Side-chain replacements in a nanobody designed against an endonuclease

Target endonuclease: MTRINVVPPSELHDKHLLAEYRELPRVFGASKKWHARGGRVRDLPKTYRLGKGHVLFFYDKLQFCFSRQMAIYKECKRRGFNVQYAPSHDLIGWAPNYLLGNYLPTRAALRINRQRIRERLATMKA

Starting nanobody, numbered sequentially rather than by an antibody scheme: QVQLVESGGGLVQPGGSLRLSCAASGFSISKYGFYWVRQAPGKGPEWLSHMDKKGTDKKYTDSVKGRFTISRDNAKNTLYLQMNSLKPDDTAVYYCVAEKKGKRVESYWGQGTQVTVSS

The predicted pose of the binder on its target:
Amino acid sequence: MTRINVVPPSELHDKHLLAEYRELPRVFGASKKWHARGGRVRDLPKTYRLGKGHVLFFYDKLQFCFSRQMAIYKECKRRGFNVQYAPSHDLIGWAPNYLLGNYLPTRAALRINRQRIRERLATMKA
Amino acid sequence: QVQLVESGGGLVQPGGSLRLSCAASGFSISKYGFYWVRQAPGKGPEWLSHMDKKGTDKKYTDSVKGRFTISRDNAKNTLYLQMNSLKPDDTAVYYCVAEKKGKRVESYWGQGTQVTVSS
């Protein structure tokens, strides 16, 4: 269910932007639970993907996710949306540094994400 | 009226040092945790360091640990980031963020101060 885009937030339609604003923060709690159960970074997916493993890919990239939540929040405010919750450091404060990875989207990841966005836009207009 | 104002940025050579200040007005920093974020051109914001409201629990990301030190002066209502051994990769706009926990998290951002590390 949770979808994490990797394109700049400015490229997102309003509905997709707001959906990610609500859904992205779930990665932090999911990663925390996975870590508490003994999750290992070497078992995480190696590439950005849709479907199975989509969210798991980000479990050790929490710097990226936090940075993205900040960027999404700012874009929502720029568009005039009444979003009530600024990102909190609590989302990542629990995490050991090896889970606070950054991530630079690859060309392949951007292509996959833009294709999914185009598909979702087509079904909205129908 | 809550406000944070960063200062102390500028141009510095690699290996140099800068001390950033974050002056608060309209509230007491003693009730807030603080963190520093930087944003380099074309990149997303990067969390660097956090300090709790008591100033006893400090955390640093690996890229700055050992080089940067977060601190506060409650009497001057000011937060600091001491930056040593600066590298070109440290070039960014630096923001302080004040955060108060409760039923809702309240957070305030400063306007940012530019740091440029170049020969």

All structures and binding effects described here were predicted by computation, and none was measured.

1. The replacement Y35W, in CDR1 of the nanobody, ranked higher than the starting design. Tyr35 had rested against Phe66 and His89 of the target, and tryptophan kept those contacts while also reaching Met70. These helical residues offer aromatic rings and a flexible nonpolar side chain, a surface that the broader indole ring probably covered more fully. The Trp35 variant became the parent sequence, the design against which further changes were judged.

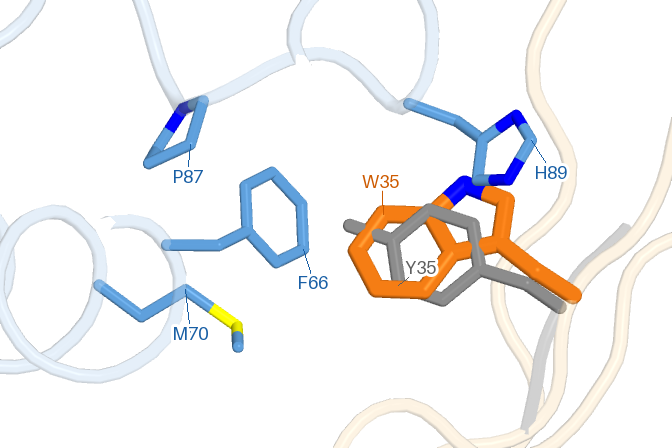
Y35W beside target residues Phe66, Met70, Pro87 and His89, with the old side chain in gray, the new one in orange and the target's residues in blue. Each close-up shows one of several predicted models, with close polar atoms joined by dashes; the text goes by what most predictions agree on, which may be fewer bonds.

2. H50S, in CDR2, underperformed the parent sequence in silico by a wide margin and was discarded. The binder's His50 had lain against the target's His89. Serine still touched that residue and even formed a hydrogen bond with it, but elsewhere the binder's Asp62 lost its hydrogen bond to the target's Asn97. The new bond may have been poor compensation for losing both the bulk of the imidazole ring and that more distant interaction.

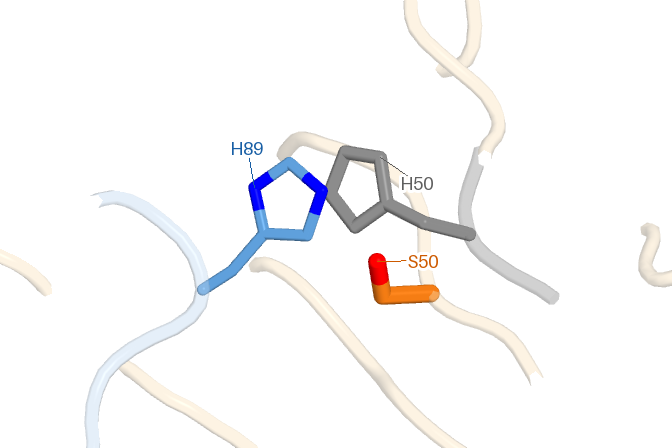
H50S shown with the target's His89.

3. With S107G, in CDR3, the design ranked far lower, so serine was retained. Ser107 had only grazed the target's Ala86, yet the glycine variant could not be placed reliably on the target. So faint a contact hardly explains the size of the drop. Glycine has no side chain and frees the backbone, which may have unsettled the loop.

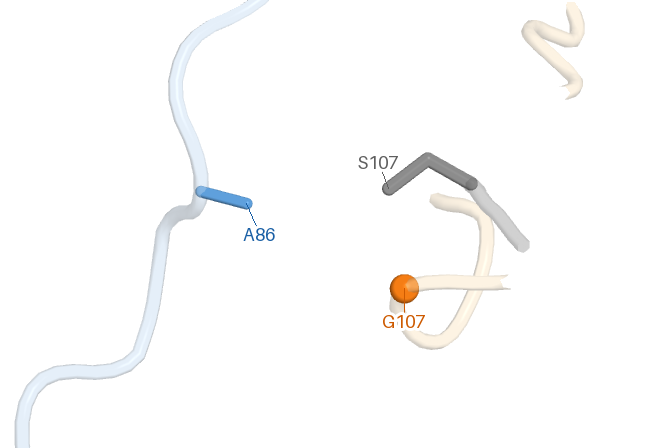
S107G near the target's Ala86, with the variant superimposed on the pose of the parent sequence.

4. The next round introduced W35V in CDR1, and this ranked below the parent sequence. Of the target residues that tryptophan had touched, valine reached only His89, leaving Phe66 and Met70 out of its range. A hydrogen bond appeared between the binder's Lys59 and the backbone of the target's Gly93, but did not make up the difference. Valine is hydrophobic, so the result suggested that this position also needed size. Trp35 stayed.

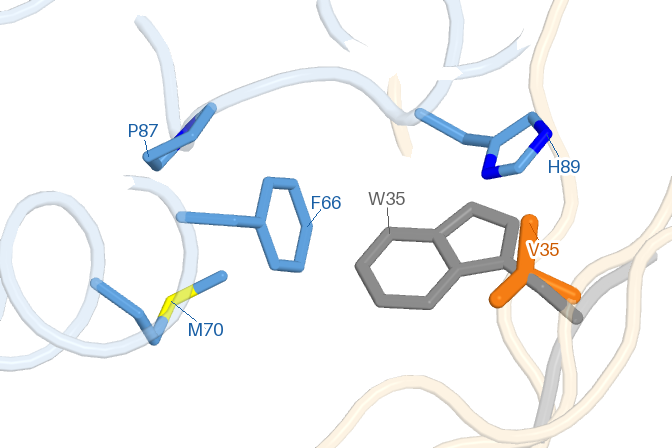
W35V among the target's Phe66, Met70, Pro87 and His89.

5. Asparagine at CDR2 position 50, H50N, underperformed in silico and was not kept. Like histidine, it sat against the target's His89. The surrounding contacts shifted, however: the binder's Val37 gained the target's Phe66, while Trp35 lost Met70. An amide can mimic some of histidine's polarity but not its aromatic face. Together with the serine result, this suggested that the ring gave the better fit beside His89.

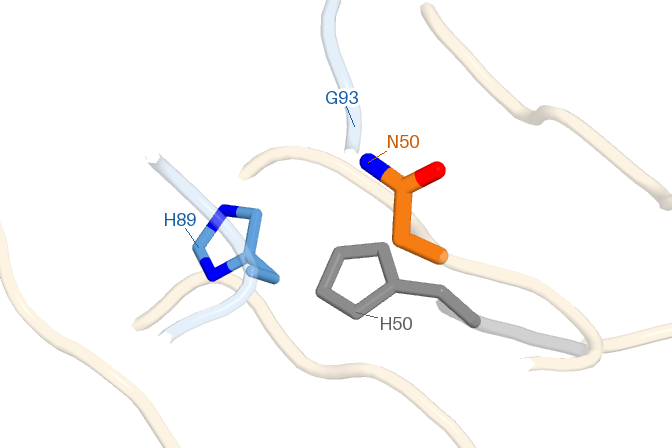
H50N with target residues His89 and Gly93.

6. K101D reversed a charge in CDR3 and lowered the ranking. The binder's Lys101 had lain along the target's Asp90 and formed a salt bridge with it, whereas aspartate made no lasting contact with the target. A short acidic side chain cannot pair with another carboxylate as lysine does, which probably accounted for the decline. Hydrogen bonds gained from the binder's His50 to the target's His89, and from Lys59 to the backbone of the target's Gly93, did not offset it. The parent sequence kept its lysine.

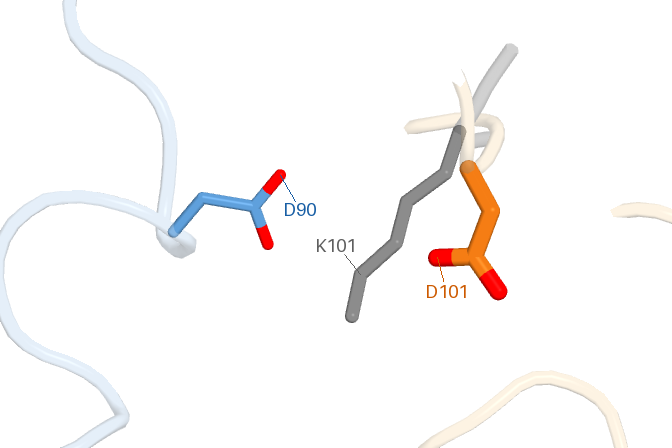
K101D next to the target's Asp90.

7. The CDR1 replacement W35F ranked lower than the parent sequence and was set aside. Phenylalanine held on to the target's Phe66 but reached neither Met70 nor His89, and the binder's framework residue Trp47 also stopped packing against His89. Aromatic character alone was apparently insufficient, since the single ring spanned less of this surface than the fused rings of tryptophan.

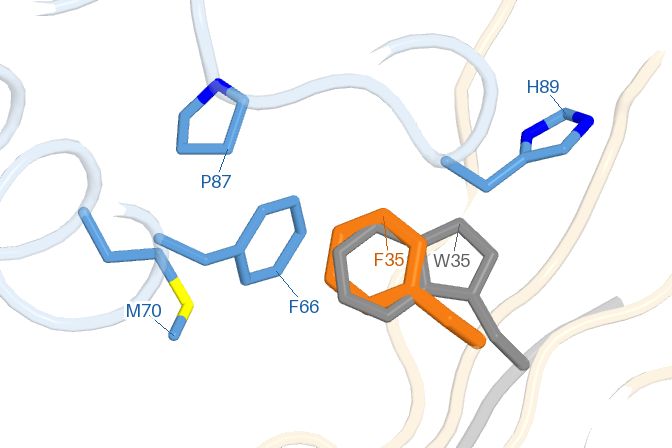
W35F alongside the target's Phe66, Met70, Pro87 and His89.

8. K101Y, in CDR3, fell far below the parent sequence in the ranking, and Lys101 again remained. Tyrosine still touched the target's Asp90, but without a positive charge it could not form the salt bridge. The hydrogen bond from the binder's Lys59 to the backbone of the target's Gly93 reappeared. Both replacements of Lys101 removed the ion pair, which pointed to charge as its important property. The contacts did not explain why tyrosine suffered more than aspartate.

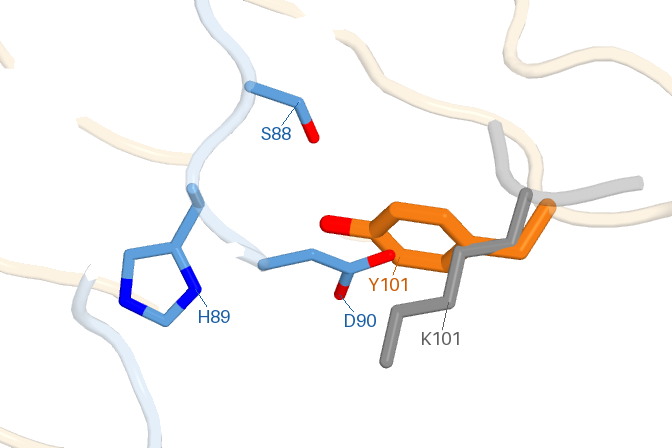
K101Y with Ser88, His89 and Asp90 of the target.

9. The variant carrying S107V in CDR3 outperformed the parent sequence in silico. Where serine had made only a glancing contact with Ala86, in a loop of the target, valine settled against it. The methyl group of alanine suits a nonpolar partner, and a branched side chain also restricts the backbone. Either effect would fit the order at this position, with valine above serine and glycine well below. Val107 joined Trp35 in the new parent sequence.

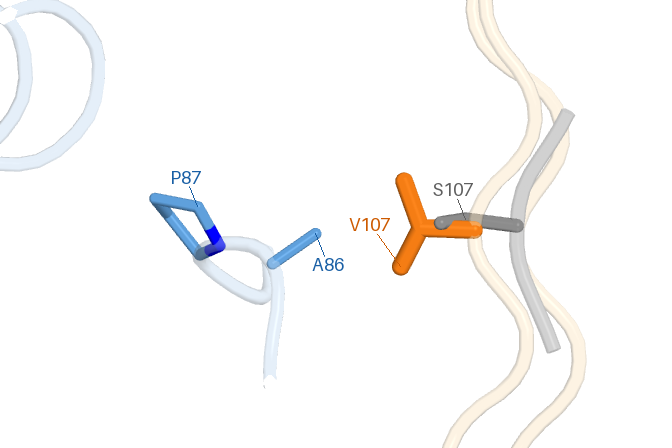
S107V beside the target's Ala86 and Pro87.

10. S28T, in CDR1, left the ranking essentially unchanged. Neither serine nor threonine made a persistent contact with the target, so the added methyl group presumably had nothing there to engage. The replacement was not carried forward.

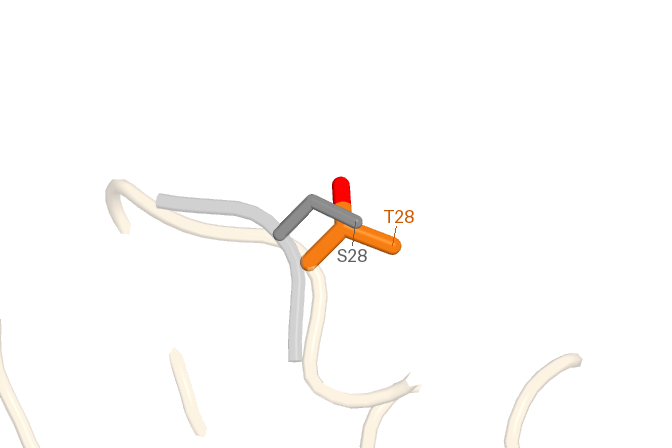
S28T, with no target residue close enough to be drawn.

11. W35F was tried again, now with Val107 present, and it underperformed in silico. This time phenylalanine touched both Phe66 and His89 of the target, and the binder's His50 gained a hydrogen bond to His89, but Met70 was still beyond the ring's reach. Tyrosine, valine and phenylalanine at this CDR1 position had all missed Met70 and all ranked below tryptophan. That pattern strengthened the inference that reaching the methionine mattered, and Trp35 was preserved.

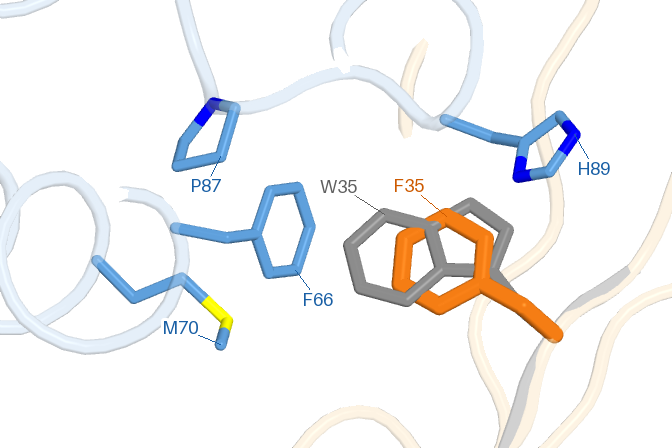
W35F in the Val107 background, with the target's Phe66, Met70, Pro87 and His89.

12. Placing arginine at the same CDR1 position, W35R, gave a design that ranked far lower and was dropped. No dependable binding arrangement was predicted, so there were no arginine contacts to compare with those of tryptophan on the target's Phe66, Met70 and His89. Arginine is long, but its charged tip is costly to bury without an acidic partner, and this largely nonpolar patch probably accommodated it poorly.

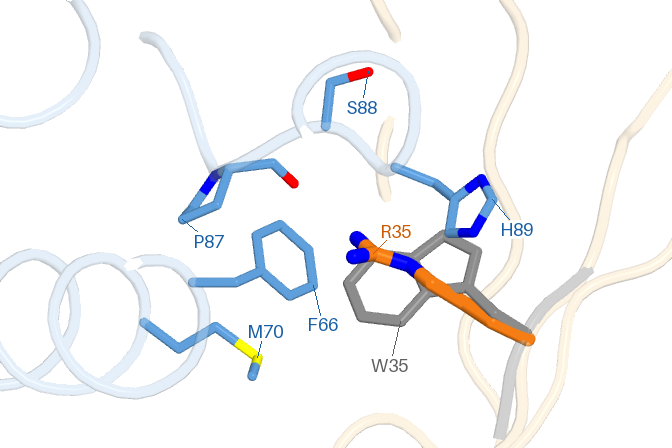
W35R overlaid on the pose of the parent sequence, with target residues Phe66, Met70, Pro87, Ser88 and His89.

13. E99K, a charge reversal in CDR3, underperformed heavily in silico. The binder's Glu99 had nestled against the target's Ser88 and made hydrogen bonds to it and to the backbone of His89. It also lay near the target's like-charged Asp90, so lysine might have seemed the better electrostatic match. Yet the lysine variant yielded no trustworthy model of the complex. Glutamate accepts hydrogen bonds that lysine's ammonium group cannot, and these were probably worth more than relief from the nearby repulsion. Glu99 was kept.

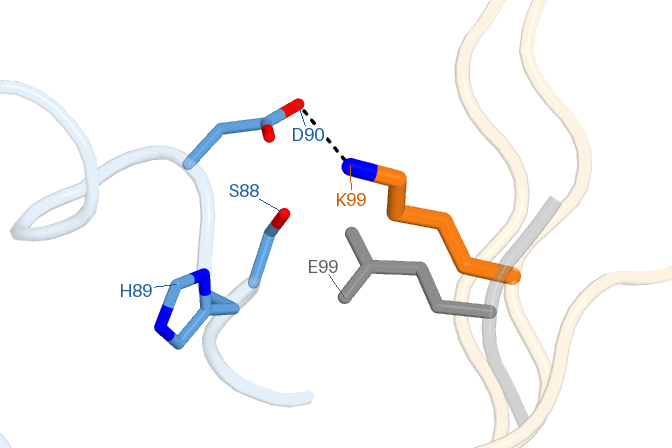
E99K near the target's Ser88, His89 and Asp90.

14. G33S, in CDR1, ranked above the parent sequence. Neither glycine nor serine was in sustained contact with the target, so the contacts did not account for the gain. Serine may have limited the flexibility of the loop close to Trp35, although this was only a conjecture. Ser33 was carried into the parent sequence alongside Trp35 and Val107.

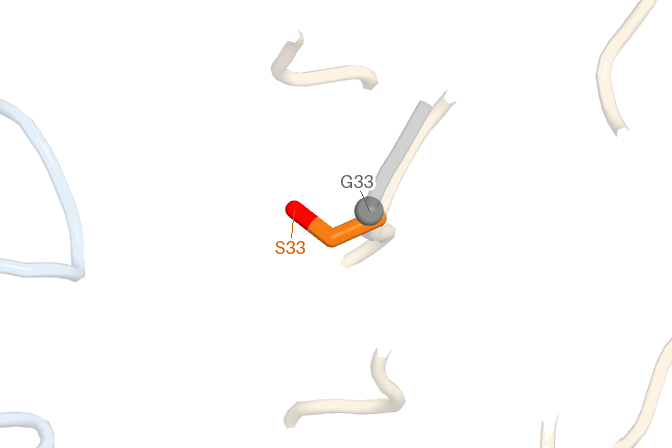
G33S, with no target residue lying within drawing distance.

15. Repeated with Ser33 in place, E99K again ranked far lower and was rejected. The parent sequence still had the hydrogen bonds from Glu99 in CDR3 to the target's Ser88 and His89 backbone, while the position of the lysine variant on the target remained uncertain. The preference for glutamate thus held in both backgrounds.

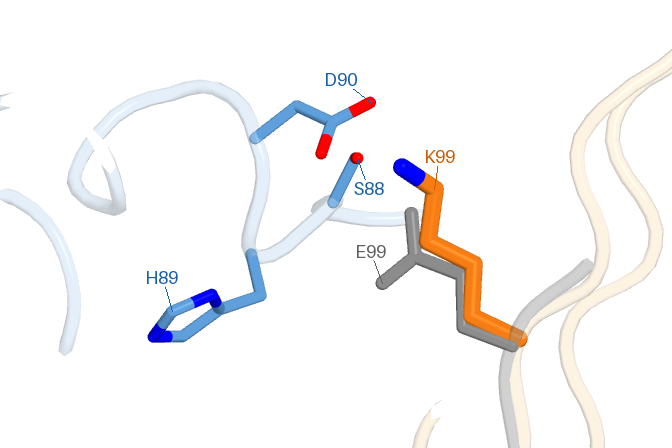
E99K in the Ser33 background, superimposed on the pose of the parent sequence, with the target's Ser88, His89 and Asp90.

The best design overall combined G33S, Y35W and S107V. It ranked far higher than the starting nanobody, and its interface was predicted with confidence.

Final nanobody: QVQLVESGGGLVQPGGSLRLSCAASGFSISKYSFWWVRQAPGKGPEWLSHMDKKGTDKKYTDSVKGRFTISRDNAKNTLYLQMNSLKPDDTAVYYCVAEKKGKRVEVYWGQGTQVTVSS

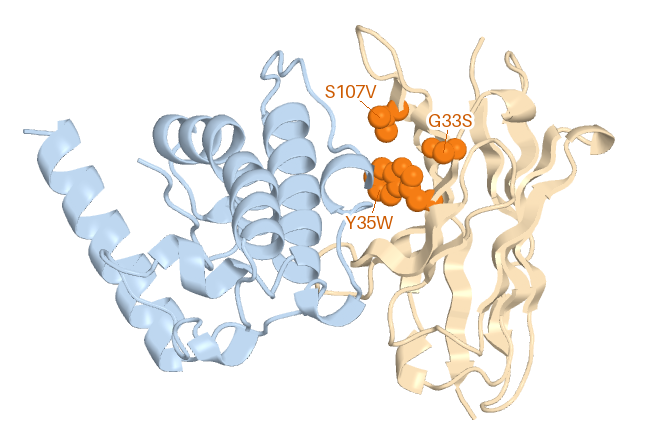
The whole final complex, with the target in pale blue, the binder in pale orange and the side chains that differ from the start as orange spheres.

For this target, the predictions favored a large aromatic side chain at binder position 35, with tryptophan spanning the target's Phe66, Met70 and His89, and histidine at position 50 against His89. In CDR3 they favored glutamate at 99 for hydrogen bonds to Ser88 and the His89 backbone, a positive charge at 101 opposite Asp90, and a compact nonpolar residue at 107 against Ala86. Serine was preferred to glycine at 33, despite making no steady contact.

Much of the remaining modelled interface came from residues that were never varied, so their preferences stayed untested. The binder's framework residues Val37, Pro45 and Trp109 covered the target's Met70, while Trp47 met Phe66, His89, Ile92 and Leu100. Hydrogen bonds joined the binder's Pro45 backbone to Ser67, Trp47 to Gln63 and His89, Lys59 to the Ala95 backbone, the Tyr60 backbone and Asp62 to Asn97, and Arg104 to Gln84. The predictions argued against smaller or positively charged side chains at 35, serine or asparagine at 50, lysine at 99, loss of the positive charge at 101, and glycine at 107.